# Refining a minibinder against a Paraburkholderia response regulator receiver protein

The target is a response regulator receiver protein from Paraburkholderia.

Target sequence: MATVLLVDDDAEALDAWSAVCAAGGYEVKTALDGKSALAQFMAAPVDVVVADWRMPVMSGSELCHRLRTLPGLADVAFILVSGEPSPPAFVSFDGFLRKPVDGAILLATMRRLLDDHVTHRALQRGGQP

Starting binder: SNYSGLKVKIEEKEDAVYLFIKGPVTKKQAKELHKKAWKLVDELFKIPDVEGDVEVYREDGKWIFELMIRIPKSLQQ

This is the structural model for those sequences.
């Protein structure tokens, strides 16, 4: 069972996304800002992070940047979400979804990224000379 | 100056002082500033309760650079 961390300063949006992800078979954790999300991730890493771009305290851009600097955890699947038409530049997210977020598209994106990560880990284990 | 389109604003609030830098830049400047500003923000993050954010994006056909740094007044005592 994969775990997702949902990050948005809108608690109602988090509740809606939580219901979608739980129905999709995910264990769900939530945070109301990027700083809290970073602390939660460091305490108990998750498989996928889905974060709103523009948030007070710590933006989704900053959260992604900091996650990518964590030793051994830098390759976590990260989906950036925004109401804006274009993503920020120079941010190392794996997916970008525009609001309003379609639940089926969210789940399909998460599944695709997790499948890529499983293949990557299997190749690393099986690639021992 | 190299970055003549950037505006600097300092705001003092009850708990903290904010530095904001924002404005249009060239694509080359955006890459340079992003790298330099993130190095600064990464060092500042080591200081408790100091916050920083760096953004580069396109708006109306222009490259926009944003930097925010929040320094809590408790560190200034």
């Amino acid at each position: 069972m994969a775990t997702v961390l949902l990050v948005d300063d809108d608690a109602e949006a988090l509740d809606a996304w939580s219901a979608v992800c739980a129905a999709g078979g995910y264990e769900v954790k939530t945070a109301l800002d990027g700083k809290s999300a970073l602390a939660q991730f460091m305490a108990a890493p998750v498989d996928v992070v889905v974060a709103d771009w523009r948030m007070p305290v710590m933006s989704g851009s900053e959260l992604c940047h900091r996650l990518r600097t964590l030793p051994g955890l830098a390759d976590v699947a990260f989906i950036l979400v925004s109401g804006e038409p274009s993503p920020p530049a120079f941010v190392s997210f794996d997916g970008f979804l525009r609001k309003p977020v379609d639940g089926a598209i969210l789940l399909a994106t998460m599944r695709r990224l997790l499948d890529d990560h499983v293949t990557h880990r299997a190749l690393q284990r099986g690639g021992q000379p | 100056s190299n970055y003549s389109g950037l505006k600097v604003k300092i705001e003092e609030k009850e708990d903290a002082v904010y530095l904001f830098i924002k404005g249009p830049v060239t694509k080359k400047q955006a890459k340079e500033l992003h790298k330099k500003a993130w190095k600064l923000v990464d060092e500042l993050f080591k200081i408790p309760d100091v916050e920083g954010d760096v953004e580069v994006y396109r708006e109306d056909g222009k490259w926009i650079f944003e930097l925010m740094i929040r320094i809590p007044k408790s560190l200034q005592q």

All structures and binding effects described here are predicted by computer, not measured in the laboratory.

## 1. D53->N

Variant D53->N gives a large predicted affinity gain. On the binder's third strand, D53 hydrogen-bonds to target S59 but sits near the like charge of target E62. Asparagine keeps that bond, adds hydrogen bonds to the target backbone at V57 and S59, and rests against M58. The neutral amide likely helps by removing repulsion and supplying a hydrogen-bond donor. This becomes the working design.

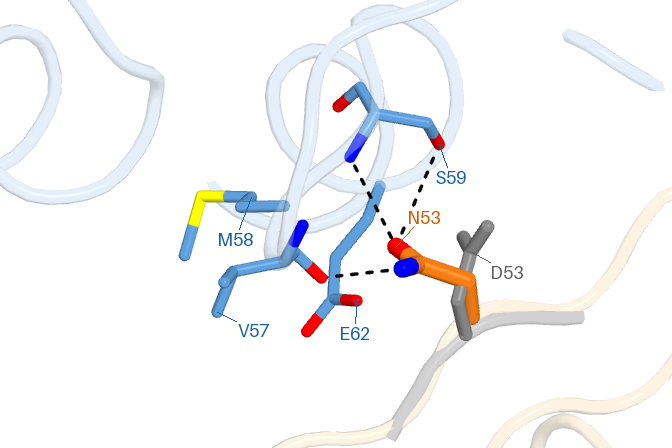
Binder change D53->N beside target V57, M58, S59 and E62, with the old side chain gray, the new one orange and target residues blue. The close-ups each come from a single predicted structure, whose polar contacts are dashed; only those that persist from model to model count as bonds in the text.

## 2. K31->R + F45->I

The K31->R + F45->I variant is predicted to bind about as strongly as the working design. Both positions lie on the binder's first helix. Arginine leans on target F90 as lysine does, while isoleucine keeps phenylalanine's contact with target R66 but loses L38. Binder E51 gains a salt bridge to R66, which may compensate. Neither change is kept.

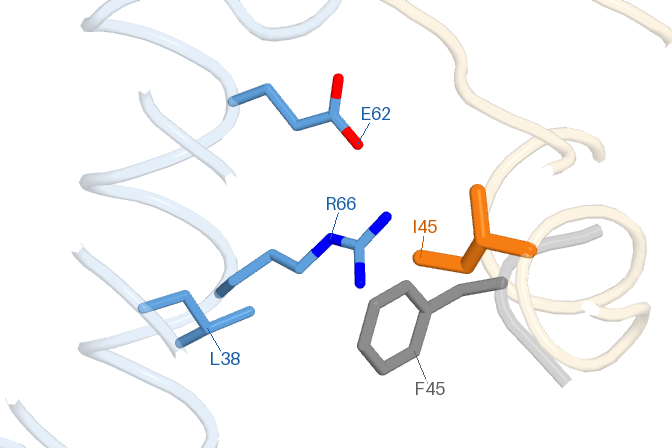
Binder change F45->I with target L38, E62 and R66.

## 3. E51->N + R58->E

Bottom line on E51->N + R58->E: improved predicted binding. On the third strand, binder E51 pairs with target K35 but lies close to acidic E62. Asparagine gives up the salt bridge, stays against target V57 and hydrogen-bonds to E62. Binder V50 and G52 also gain backbone hydrogen bonds to target R66 and E62, respectively.

Binder position 58 makes no lasting contact in either form. Relief of repulsion at 51 is thus a plausible cause, though the changes are not tested separately. Both enter the working design.

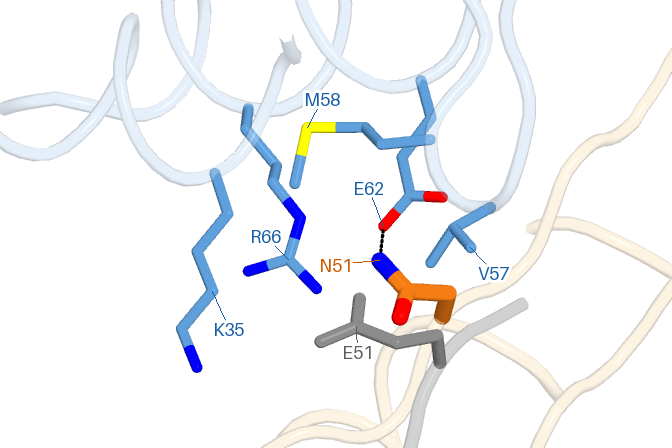
Binder change E51->N with target K35, V57, M58, E62 and R66.

## 4. F45->G + R70->F

Variant F45->G + R70->F brings a large predicted affinity loss. Binder F45 lies against target E62 and R66, whereas glycine only grazes R66. On the fourth strand, phenylalanine at 70 makes firmer contact with target V57 than arginine does. Removing a large side chain and placing flexible glycine in a helix may outweigh that, although either change could be responsible. Both are dropped.

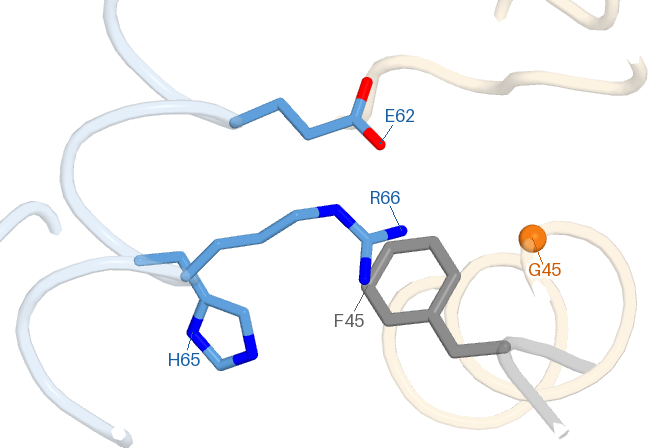
Binder change F45->G with target E62, H65 and R66.

## 5. K31->E + N53->Y

The K31->E + N53->Y variant is expected to bind far less strongly. Glutamate at binder position 31 still touches target F90. Tyrosine at 53 rests on target S59 but loses asparagine's hydrogen bonds to that residue and to the V57 backbone. Those missing bonds are the likelier cause, though the charge reversal at 31 may contribute. The working design stands.

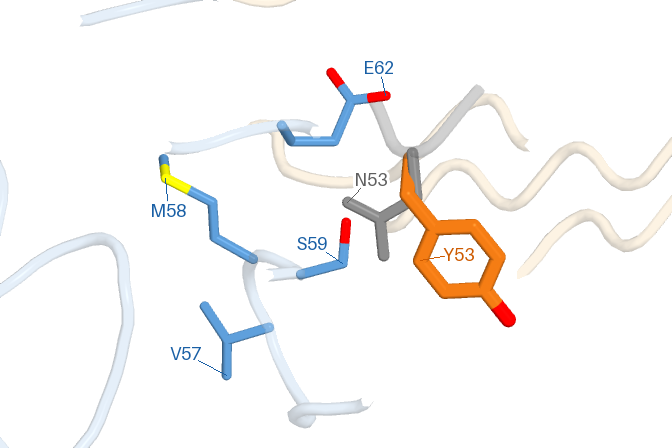
Binder change N53->Y with target V57, M58, S59 and E62.

## 6. D49->E + E66->D

Bottom line on D49->E + E66->D: much poorer predicted binding. Binder D49, in a loop, forms a salt bridge with target K35, which the longer glutamate scarcely contacts. On the fourth strand, aspartate at 66 preserves glutamate's bridge to target R54. The visible damage is at 49, suggesting that reach matters as well as charge, but the pair leaves this unproven. Neither is adopted.

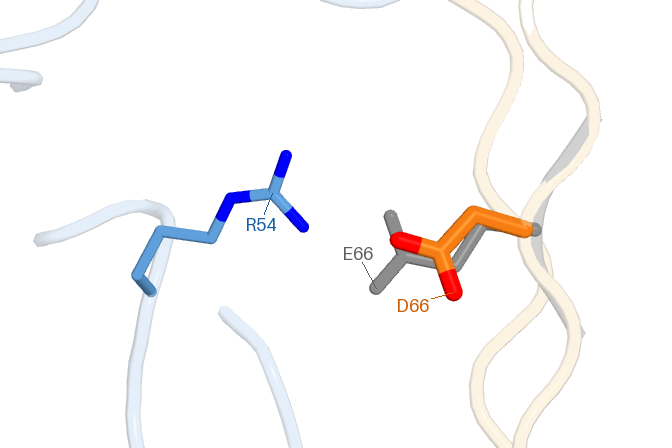
Binder change E66->D with target R54.

## 7. R70->L

Variant R70->L shows a predicted affinity loss. At this fourth-strand position, arginine and leucine both merely brush target V57, so local contacts do not explain the result. Elsewhere, binder F45 shifts from target E62 to M58, binder V50 and N51 lose hydrogen bonds, and binder D42 gains a salt bridge to target R66. R70 stays.

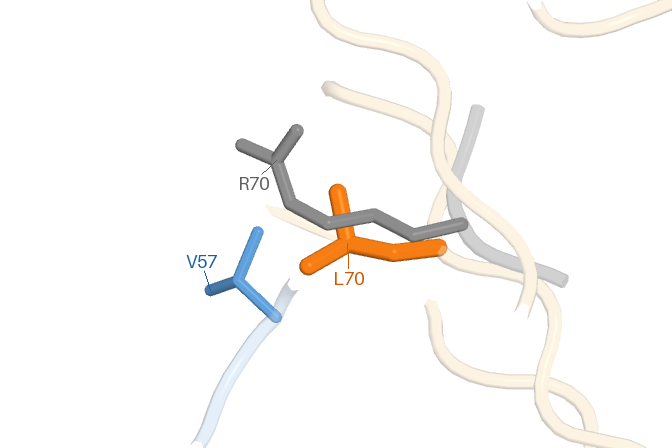
Binder change R70->L with target V57.

## 8. W38->L + E66->D

The W38->L + E66->D variant is predicted to bind about as strongly as the working design. On the first helix, binder W38 covers target E62 and H65, while leucine reaches only H65. Aspartate at 66 again holds target R54.

The large indole ring therefore seems dispensable, and the apparent tolerance of E66->D casts more suspicion on D49->E in variant 6. The shifts around binder positions 42 to 51 seen in variant 7 recur without a net penalty, making them a weak explanation for that loss. Nothing is carried forward.

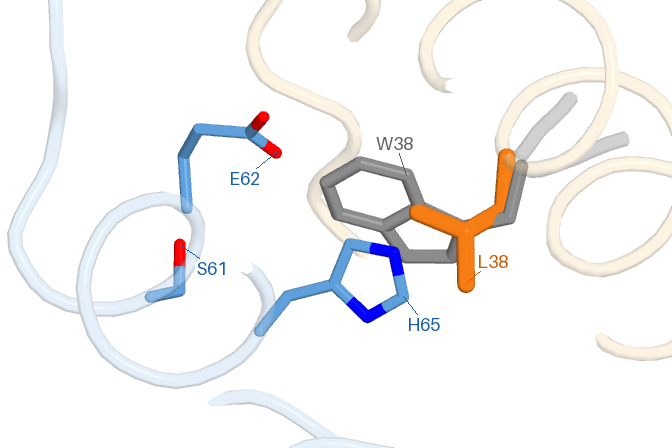
Binder change W38->L with target S61, E62 and H65.

## 9. E55->Q

Bottom line on E55->Q: much poorer predicted binding. Binder E55, on the third strand, lies against target W53 and hydrogen-bonds to W53, S59 and S61. Glutamine keeps all these partners, so the local contacts alone do not account for the drop. A charged carboxylate may simply accept stronger hydrogen bonds from these donors than an amide does. E55 is retained.

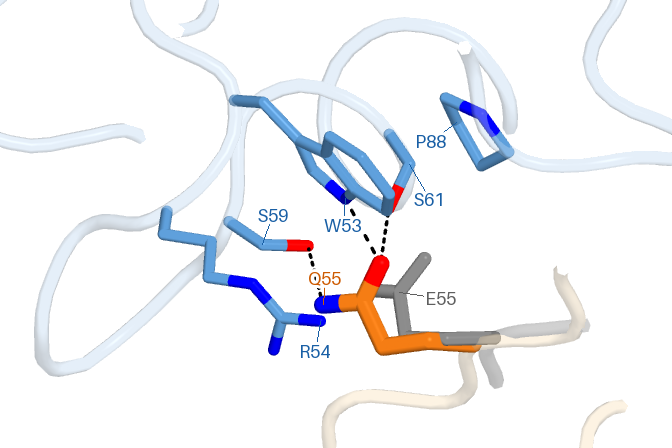
Binder change E55->Q with target W53, R54, S59, S61 and P88.

## 10. N51->R

Variant N51->R produces a large predicted affinity loss. Binder N51 fits against target V57 and hydrogen-bonds to E62. Arginine might seem a natural partner for that acid, yet it forms no salt bridge and only skims target M58. Binder D49 also loses target K35, and binder G52 loses its backbone bond to E62. The site appears to suit a short, neutral side chain, and N51 remains.

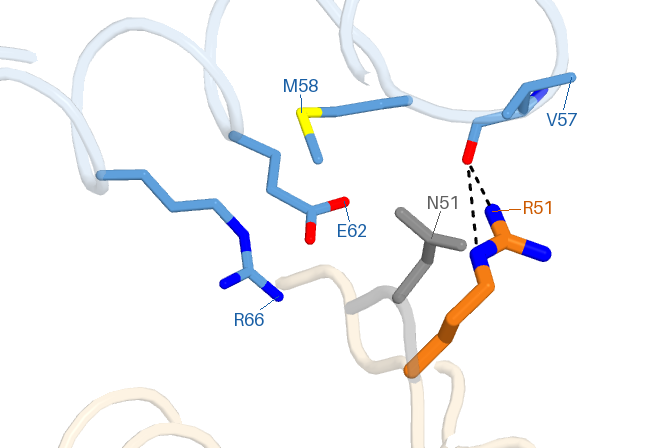
Binder change N51->R with target V57, M58, E62 and R66.

## 11. E55->R

The E55->R variant is expected to bind far less strongly. No reliable bound arrangement emerges, so its contacts cannot be described. Arginine is bulkier, positive and unable to accept the hydrogen bonds that binder E55 likely receives from target W53, S59 and S61. Together with the glutamine result, this points to a need for negative charge here. The change is discarded.

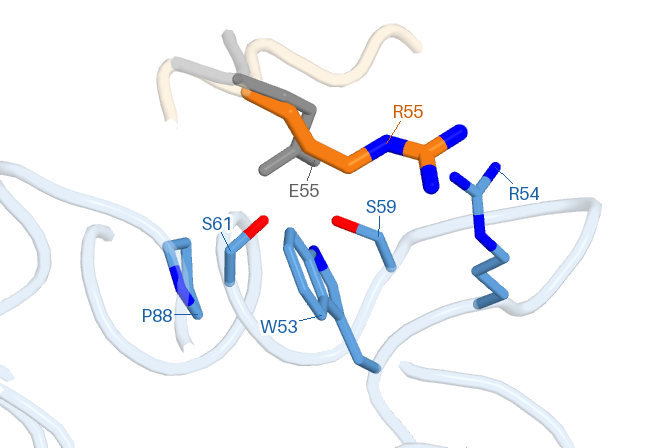
Binder change E55->R with target W53, R54, S59, S61 and P88.

## 12. V56->I

Bottom line on V56->I: poorer predicted binding. Binder V56, on the third strand, makes a backbone-to-backbone hydrogen bond with target A89 and nestles against A89 and F90. Isoleucine keeps the bond and the F90 contact but no longer sits snugly on A89. Its extra carbon may be too much for this spot, and valine stays.

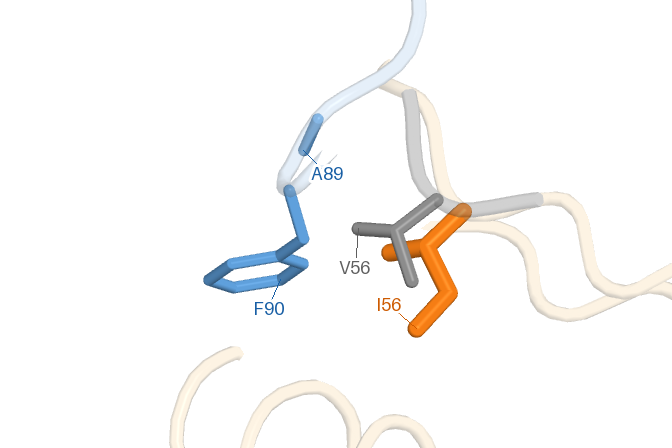
Binder change V56->I with target A89 and F90.

## 13. N53->D

Variant N53->D leads to a predicted affinity loss. Restoring the original aspartate keeps a hydrogen bond to target S59 but removes this residue's bonds to the target backbone at V57 and S59. Aspartate cannot donate to backbone carbonyls, which supports the idea that the amide's donor group matters. The working design keeps N53.

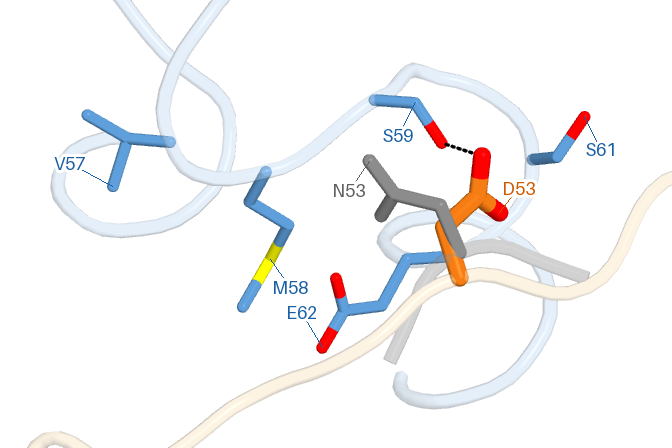
Binder change N53->D with target V57, M58, S59, S61 and E62.

## 14. W38->R

The W38->R variant is predicted to bind more strongly. Where binder W38 simply lies against target E62 and H65, arginine forms a salt bridge with E62 and hydrogen-bonds to H65 while still resting on it. These polar interactions apparently outweigh the nearby positive charge of target R66, and leucine in variant 8 could offer neither.

Binder D42 now pairs with R66, though it also approaches the like charge of E62. Binder N51 loses its hydrogen bond to E62, so that bond seems inessential. R38 joins the working design.

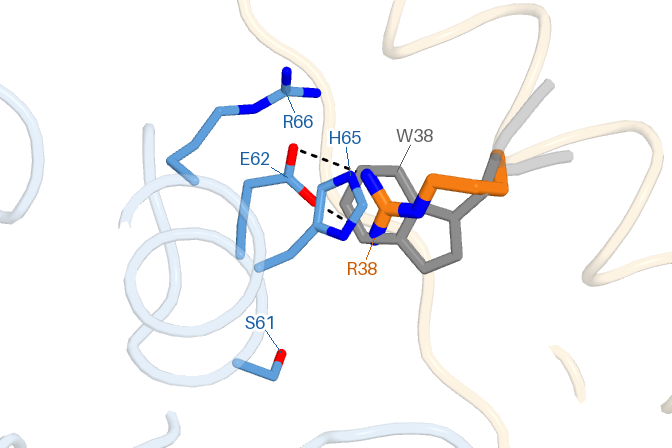
Binder change W38->R with target S61, E62, H65 and R66.

## 15. M68->F

Bottom line on M68->F: predicted binding essentially unaffected. Methionine and phenylalanine on the binder's fourth strand both cover target V57, and no other contact changes. Either greasy side chain seems adequate for this small hydrophobic patch. M68 is kept.

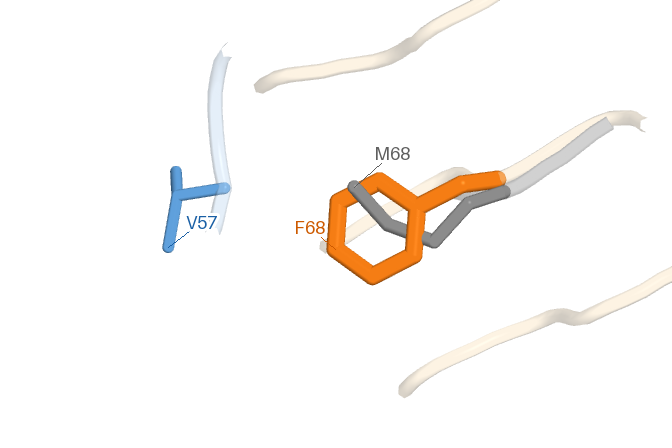
Binder change M68->F with target V57.

## 16. K31->R

Variant K31->R comes out at roughly equal predicted affinity. Both long, basic side chains extend from the first helix to lie against target F90, and arginine adds no new interaction. This also suggests that F45->I had little effect of its own in variant 2. K31 stays.

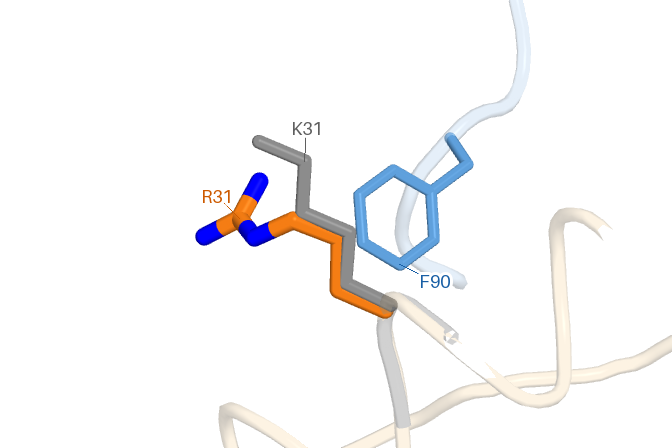
Binder change K31->R with target F90.

## The resulting design

The best design is variant 14, carrying W38->R + E51->N + D53->N + R58->E. It is predicted to bind far better than the starting binder, and its interface is modelled with confidence.

Final sequence: SNYSGLKVKIEEKEDAVYLFIKGPVTKKQAKELHKKARKLVDELFKIPDVNGNVEVYEEDGKWIFELMIRIPKSLQQ

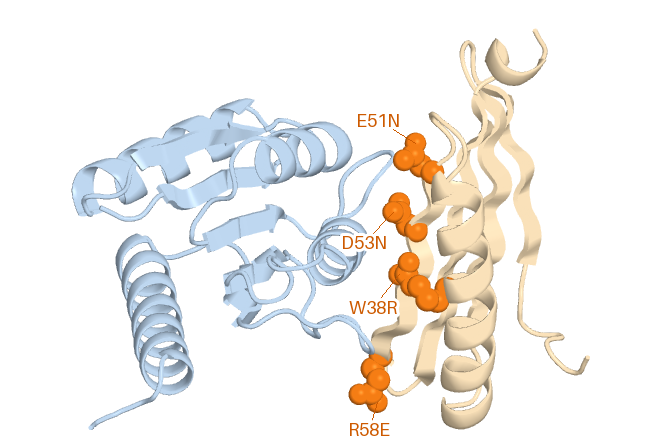
The whole final complex, with the target pale blue, the binder pale orange and side chains that differ from the start as orange spheres.

## What the predictions favor for this target

The binder's third strand appears to carry the interface. The predictions favor glutamate at 55 for target W53, S59 and S61, asparagine at 53 for the target backbone at V57 and S59, and valine at 56 against target A89 and F90. At 51 they favor a short, neutral amide beside target V57, although its gain comes jointly with R58->E.

On the first helix, they favor arginine at 38 to engage target E62 and H65, and a sizeable hydrophobic residue at 45 against target R66. There is latitude elsewhere: lysine or arginine at 31 for target F90, methionine or phenylalanine at 68 for target V57, and apparently either acid at 66 for target R54.

The predictions argue against removing the negative charge at binder position 55, placing an acid at 53 or probably 51, putting arginine at 51, enlarging V56 or replacing R70 with leucine. Glycine at 45, glutamate at 49 and tyrosine at 53 are also suspect, though each is tested only alongside another change.